# Nanobody variants against the S4 domain protein YaaA

The target was the S4 domain-containing protein YaaA from an Armatimonadota bacterium. The site comprised its N-terminal strand and adjoining loop, a helix and the loop beyond it, and the C-terminal tail.

Target sequence: MTEVPVRTGVITLGQLLKFIGMIPTGGEIKSFLMETSIKVNGEHENRRGRKLSPGDVVEVEGHEAVTLTIADM

Starting nanobody: QVQLVETGGGLVQPGGSLRLSCTASGFTLMFYLMNWVRQAPGKGLEWLSSINSILGRTTYADSVKGRFTISRDNAKNTLYLQMNSLQPDDTAVYFCARTEFGEDGFDIVYWGQGTQVTVSS

Structure prediction before any mutation:
Amino acid sequence: MTEVPVRTGVITLGQLLKFIGMIPTGGEIKSFLMETSIKVNGEHENRRGRKLSPGDVVEVEGHEAVTLTIADM
Amino acid sequence: QVQLVETGGGLVQPGGSLRLSCTASGFTLMFYLMNWVRQAPGKGLEWLSSINSILGRTTYADSVKGRFTISRDNAKNTLYLQMNSLQPDDTAVYFCARTEFGEDGFDIVYWGQGTQVTVSS
Repeated sequence: MTEVPVRTGVITLGQLLKFIGMIPTGGEIKSFLMETSIKVNGEHENRRGRKLSPGDVVEVEGHEAVTLTIADM
Repeated sequence: QVQLVETGGGLVQPGGSLRLSCTASGFTLMFYLMNWVRQAPGKGLEWLSSINSILGRTTYADSVKGRFTISRDNAKNTLYLQMNSLQPDDTAVYFCARTEFGEDGFDIVYWGQGTQVTVSS
């Protein structure tokens, strides 16, 4: 399980996908979510605005699962 | 404590090559989006290249695409910038930088002290 650190607060699934490099930028998010199976904490999710918090686990089809952690300071 | 230390700068002739290193401490480098940025004398900051967290997608500014290559060695917690075909206008202080990810989006907060690269005939 690979960690993705967040600095503060609640972030979105779309922001996560950009940060880890699964989508390049803006225009591909909608197509990616329509074509790719994603689970958040074991439940299917297809909304780029899905809010995520530290401790959440995100599974993207074909990739190792990631867990959100608190960024090192 | 989060720290970034750039090394490998120096004087090089036009057409030459140089590899910069950035050693990270206090965090695991591969979990963050990392950047190279430079500042030429009397000028503002210029973003050069990034490598994304985890999957390591790389991106480059048009000014360096094809000449510079960003990479990382996760076992050594070190970021690299291979610079080829250097020209005098590449003369600058080069910084590595960690992008923060949070509800405000992406922002660069942690910077190294920089390493000087001078390209001169």

Numbering runs sequentially along each chain and follows no antibody scheme. All structures and outcomes here were computed, with no experimental measurement behind them.

At the start, the nanobody's CDR1 lay against the target's strand and tail, CDR2 covered the helix end around target F19 to G21, and CDR3 reached between strand and helix. Each mutant was made from, and compared with, the best design so far, called the incumbent.

## CDR1 on the strand and CDR2 at the helix end

The first mutant, F to Y at position 31 with M to N at position 34, was predicted to be neutral. The tyrosine kept the phenylalanine's packing against target E3 and P5 but lost T2, while neither residue at 34 had a lasting target contact. The starting design stayed.

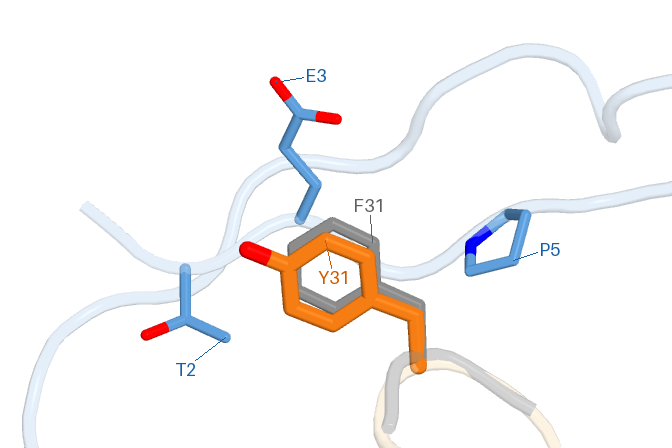
F to Y at position 31 near target T2, E3 and P5, with the old side chain gray, the new one orange and target residues blue. The close-ups each come from a single predicted structure, whose polar contacts are dashed; some don't hold up in repeat predictions, and the text doesn't count them.

F to Q at position 31, N to T at position 52 and G to S at position 102 were together predicted to strengthen binding greatly. Q31 kept only target P5. T52 gave up the asparagine's hydrogen bonds to the backbone of target K18 and F19 but stayed against G21. In CDR3, S102 settled against target T8, which the glycine had only grazed, and binder I54 gained target V4. Closer packing may have outweighed the lost bonds, though no single mutation could take the credit. This became the incumbent.

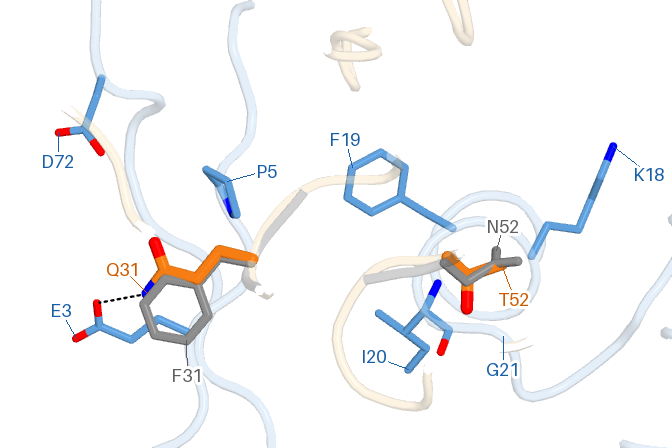
N to T at position 52 and F to Q at position 31, with target P5, K18, F19 and G21.

R to I at position 57 with G to Y at position 105 was far inferior by the score. The CDR2 arginine had hydrogen-bonded to the backbone of target G21 and lain along I23 and P24; isoleucine, shorter and without a side-chain donor, met only G21. Y105 found no steady partner, and new CDR3 contacts with target T8, V10 and Q15 evidently did not compensate.

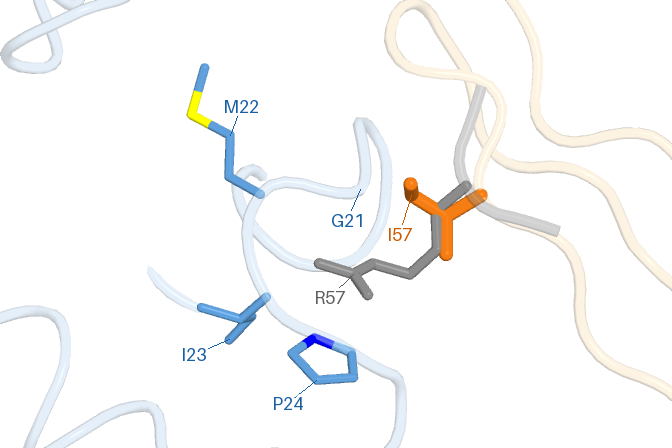
R to I at position 57, beside target G21 to P24.

Pairing G to S at position 56 with Y to F at position 110 was predicted to weaken binding. F110 rested more fully on target M73 than the tyrosine had, but S56 made no stable contact, and its neighbours S53, I54 and L55 lost target I20, V4 and H63, respectively. Glycine's backbone freedom may have helped seat CDR2.

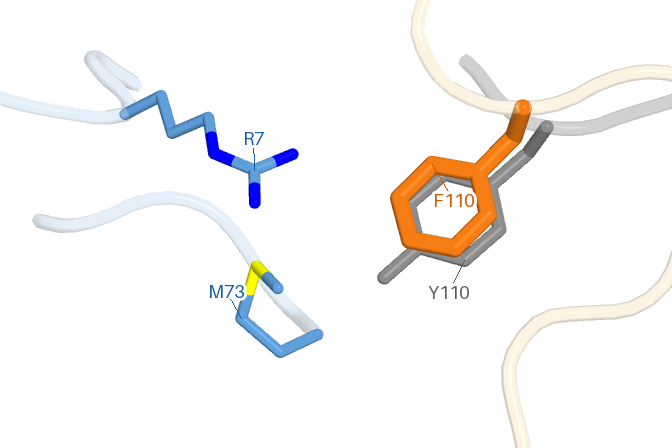
Y to F at position 110, with target R7 and M73.

A mutant combining S to M at position 53, L to Y at position 55 and R to Y at position 57 was much less likely to bind, by the model. The original residues had hydrogen-bonded to the backbone of target F19, I20 and G21. The mutant could not be placed reliably, so crowding of this close approach was only a plausible explanation.

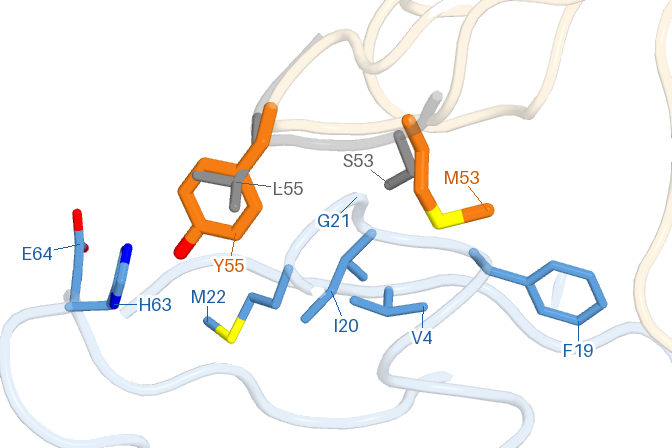
L to Y at position 55 and S to M at position 53, with target F19, I20, M22 and H63.

T to W at position 52 plus S to W at position 53 was predicted to be strongly deleterious. The small residues had sat directly against target F19 to G21, where there was probably no room for indole rings. No trustworthy binding mode emerged.

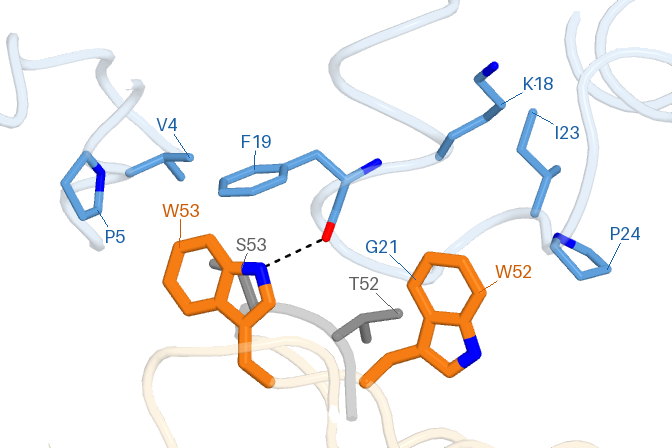
S to W at position 53 and T to W at position 52, near target K18, F19 and G21.

On its own, I to Y at position 54 was inferior by the score. Isoleucine had nestled among target T2, V4 and I20. Tyrosine kept T2 but traded the others for E3, hydrogen-bonding to its backbone. The polar bond seemed a poor exchange for hydrophobic packing that bridged strand and helix.

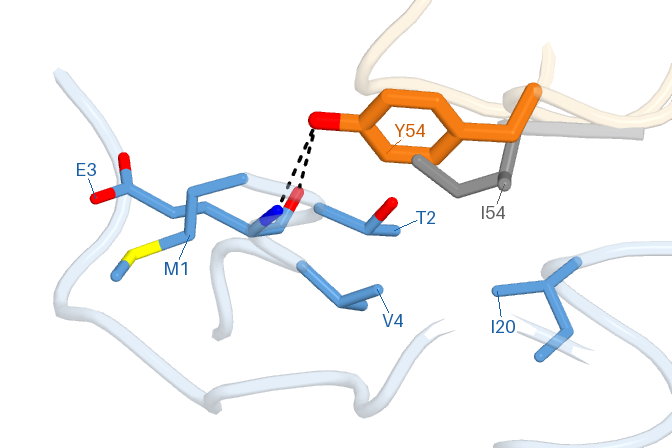
I to Y at position 54, with target T2, E3, V4 and I20.

Q to G at position 31 was predicted to weaken binding sharply. Glutamine had leaned on target P5, which glycine scarcely reached. Binder F27 also lost target D72, and binder F101 lost target V4 and its backbone bond to R7. A side chain here apparently helped steady more than its own patch.

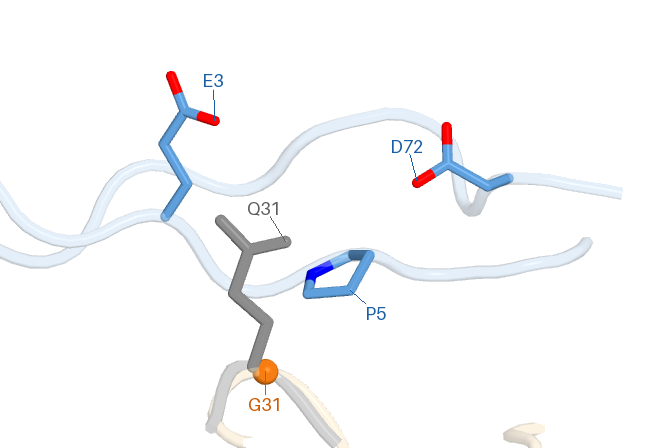
Q to G at position 31, with target E3, P5 and D72.

## CDR3 between strand and helix, and the target's tail

F to T at position 101 was predicted to be beneficial. The ring had touched target V4, V6, I11, Q15, L16 and F19, of which threonine kept only F19. However, it retained the backbone bond to target R7, added one to T8, and offered its hydroxyl to the R7 backbone. Binder Y32 also gained a hydrogen bond to target D72. Pairing with the target's loop seemed worth more than burying a large ring, and T101 was carried forward.

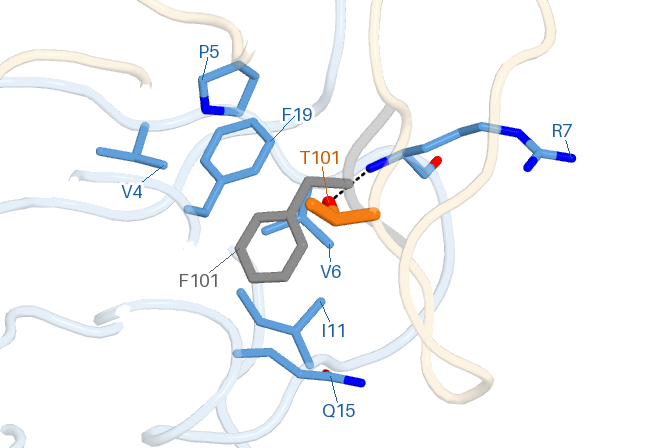
F to T at position 101, among target V6, R7, I11 and F19.

Combining T to N at position 52, T to F at position 101 and S to G at position 102 gave a mutant far inferior by the score. These were all starting residues. N52 regained its bonds to the target helix and F101 its hydrophobic contacts, but the backbone bond to target T8 disappeared. Broader packing at 101 again failed to translate into a better prediction.

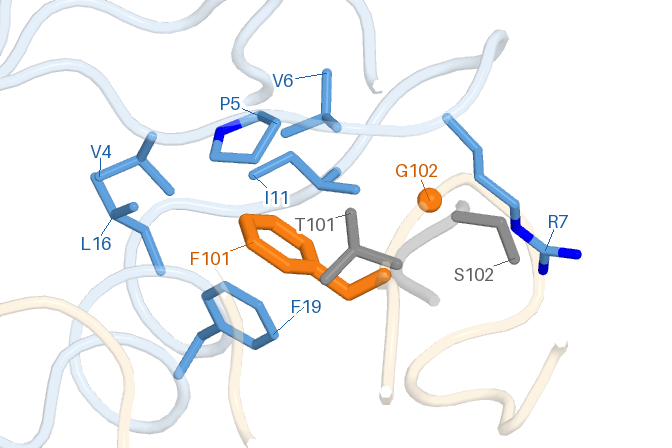
T to F at position 101 and S to G at position 102, with target V6, R7, I11 and F19.

With F to L at position 27, the nanobody was less likely to bind, by the model. The CDR1 ring had rested against target D72, which leucine only brushed. Binder Y32 lost a bond to that aspartate and binder T101 its bond to target T8, suggesting that the ring supported the surrounding loops.

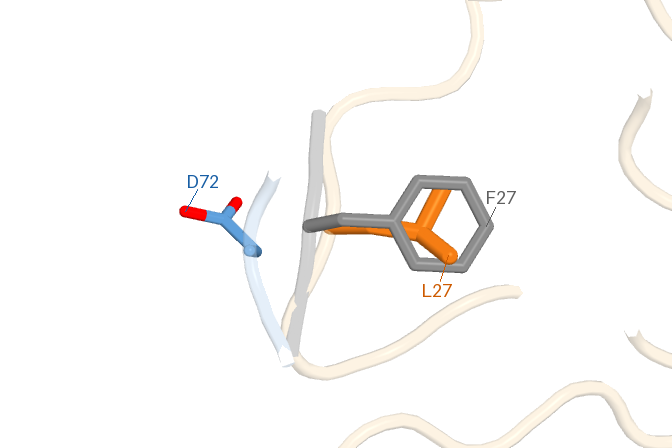
F to L at position 27, beside target D72.

T to Y at position 101 with Y to E at position 110 was predicted to weaken binding greatly. Y101 met only target I11 and forfeited the threonine's bonds to target R7 and T8, consistent with rings fitting poorly here. E110 lost the tyrosine's faint contact with target M73, and CDR1 loosened its hold on the tail.

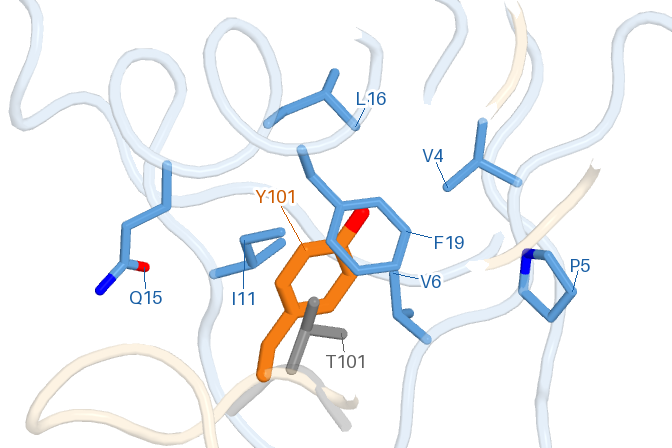
T to Y at position 101, with target V6, I11, Q15 and F19.

## Across the three loops

Together, Q to Y at position 31, I to G at position 54 and S to G at position 102 were predicted to be highly deleterious. No reliable complex was obtained. Removing the side chain that had covered target T2, V4 and I20 was a likely cost, but it could not be separated from the changes near target P5 and T8.

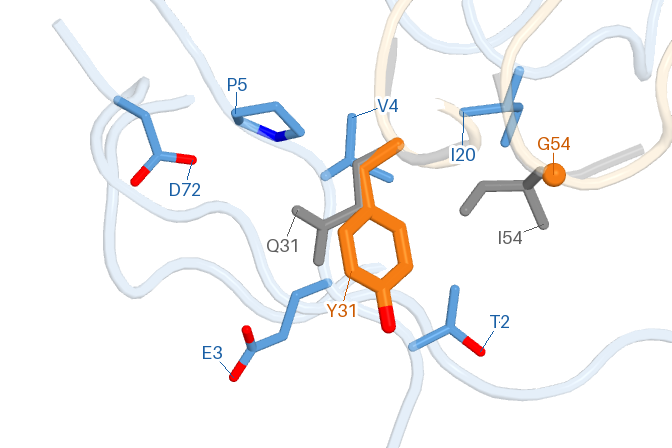
Q to Y at position 31 and I to G at position 54, laid onto the incumbent's pose near target T2, V4, P5 and I20.

D to P at position 107 left the nanobody much less likely to bind, by the model. The aspartate had no persistent target contact and the mutant's placement was uncertain, so contacts did not explain this. Proline restricts the backbone and lacks an amide hydrogen, and may have distorted CDR3.

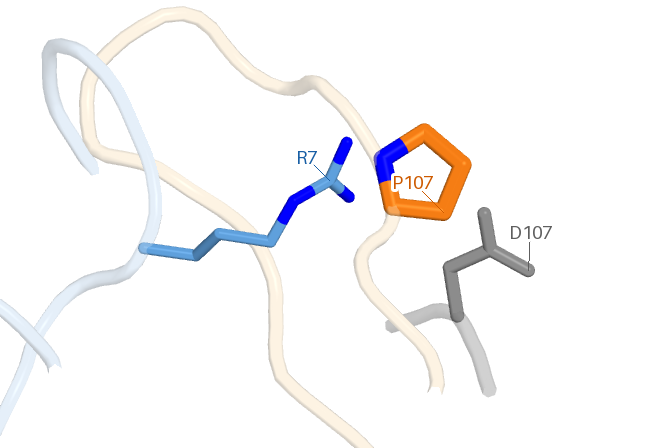
D to P at position 107, laid onto the incumbent's pose beside target R7.

By the score, E to I at position 100 was far inferior. Isoleucine stayed against target R7 and added A71, yet binder V2, F27 and Y32 all lost packing on the tail. An acidic CDR3 residue may have suited the target arginine better, or the branched side chain may have displaced the tail.

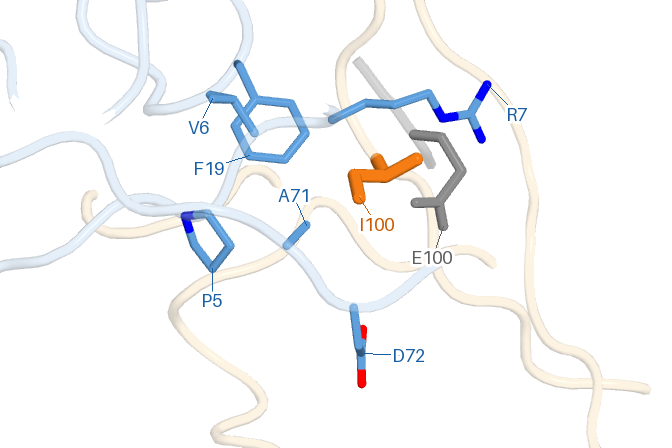
E to I at position 100, with target R7, A71 and D72.

T to Y at position 52 was predicted to weaken binding severely. Threonine had fitted closely against target G21, whereas the tyrosine mutant had no convincing docked position. This isolated mutation supported the idea that the helix end left little room for a ring at 52.

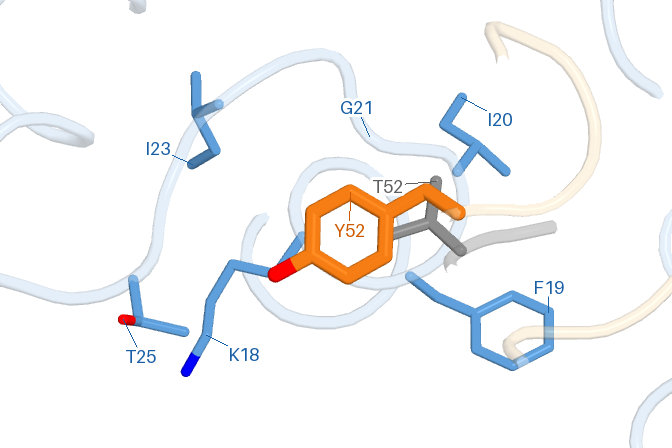
T to Y at position 52, near target K18 to G21.

Q to N at position 31 with E to Y at position 103 was predicted to be deleterious. N31 still touched target P5. Y103 kept the backbone bond to target V10 but lost the glutamate's packing there and its salt bridge to target K51. The missing charge was a reasonable suspect, although the shorter side chain at 31 might have contributed.

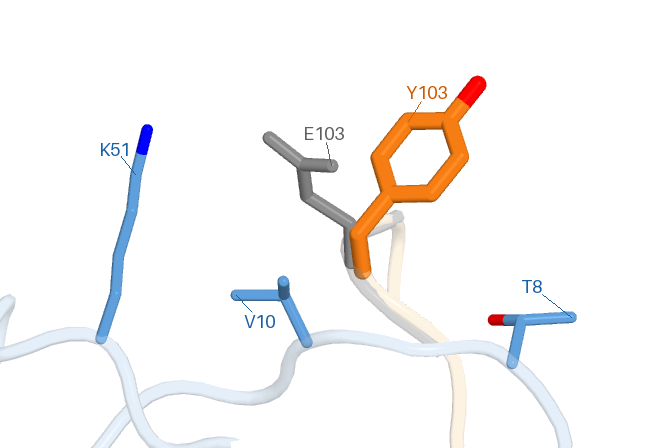
E to Y at position 103, with target T8, V10 and K51.

The mutant carrying S to D at position 53 and R to Y at position 57 was much inferior by the score. Serine had tucked against target F19 and I20, and arginine had bonded to the backbone of target G21 and I23. With no dependable structure, a buried carboxylate and the loss of arginine's donors remained only possible causes.

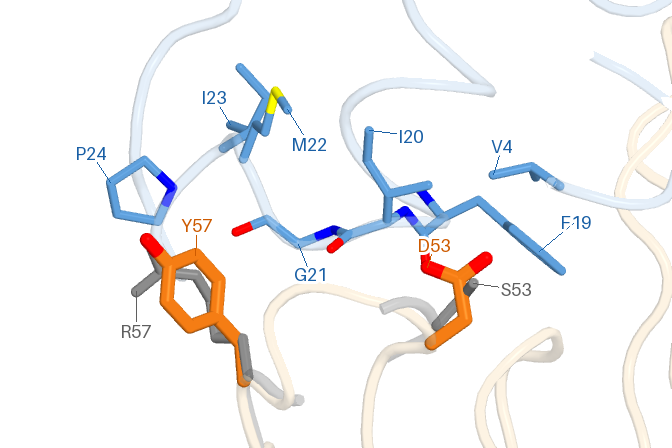
R to Y at position 57 and S to D at position 53, laid onto the incumbent's pose along target F19 to P24.

T to L at position 101 with F to Y at position 106 was predicted to strengthen binding greatly. Leucine kept the backbone bond to target R7, gave up threonine's other hydrogen bonds, and extended the packing from target F19 to I11 and Q15. F106 had simply lain against target Q15, K18 and F19; Y106 stayed on F19 and hydrogen-bonded to the backbone of Q15 and F19. Binder E103 now supplied the backbone bond to target T8. CDR3 thus appeared to combine loop pairing with a better fit to the helix, though neither mutation was tested alone. Both were kept.

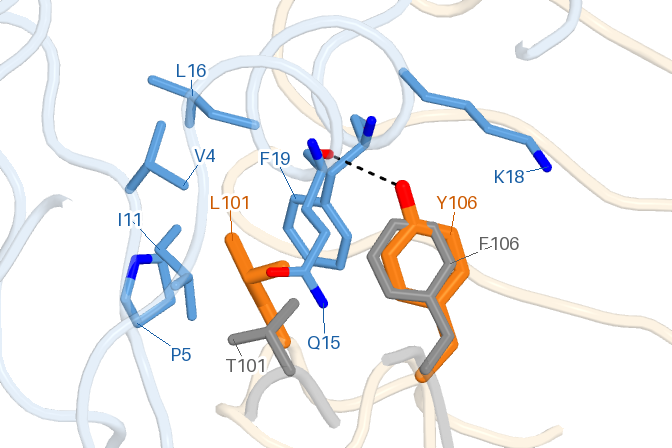
T to L at position 101 and F to Y at position 106, with target I11, Q15, K18 and F19.

## The whole interface

That last mutant was the best overall and far superior to the start by the score. It differed from the start in carrying Q31, T52, L101, S102 and Y106.

Final nanobody: QVQLVETGGGLVQPGGSLRLSCTASGFTLMQYLMNWVRQAPGKGLEWLSSITSILGRTTYADSVKGRFTISRDNAKNTLYLQMNSLQPDDTAVYFCARTELSEDGYDIVYWGQGTQVTVSS

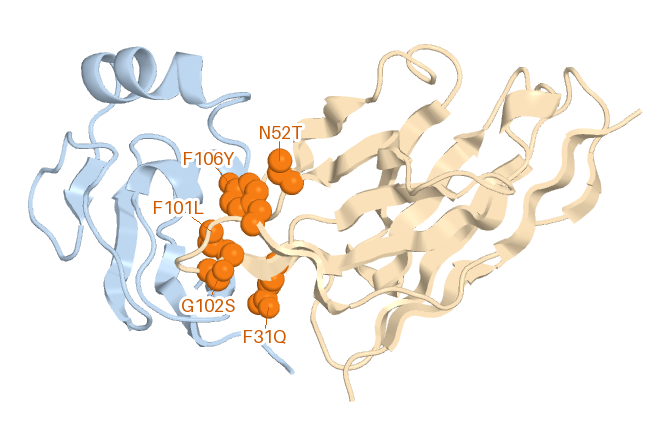
The final complex, with the target pale blue, the binder pale orange and side chains that differ from the start as orange spheres.

The predictions favored a binder that hydrogen-bonded to the target's exposed backbone, at R7 and T8 and from F19 to G21, while packing around target F19. In CDR2, that meant small residues at 52 and 53, aliphatic ones at 54 and 55, probably glycine at 56, and arginine at 57. In CDR3, they favored a non-aromatic residue at 101, best as leucine alongside Y106, with serine at 102 and acidic residues at 100, 103 and 107; D107 formed a salt bridge with target R7 in the final model. In CDR1, Q31 covered target P5, while F27 and Y32 held the tail.

They disfavored aromatic bulk in CDR2, glycine at 31, a smaller side chain at 27, isoleucine at 100 and proline at 107. A new local contact was seldom worth having, by the model, when the neighbouring loops lost their own.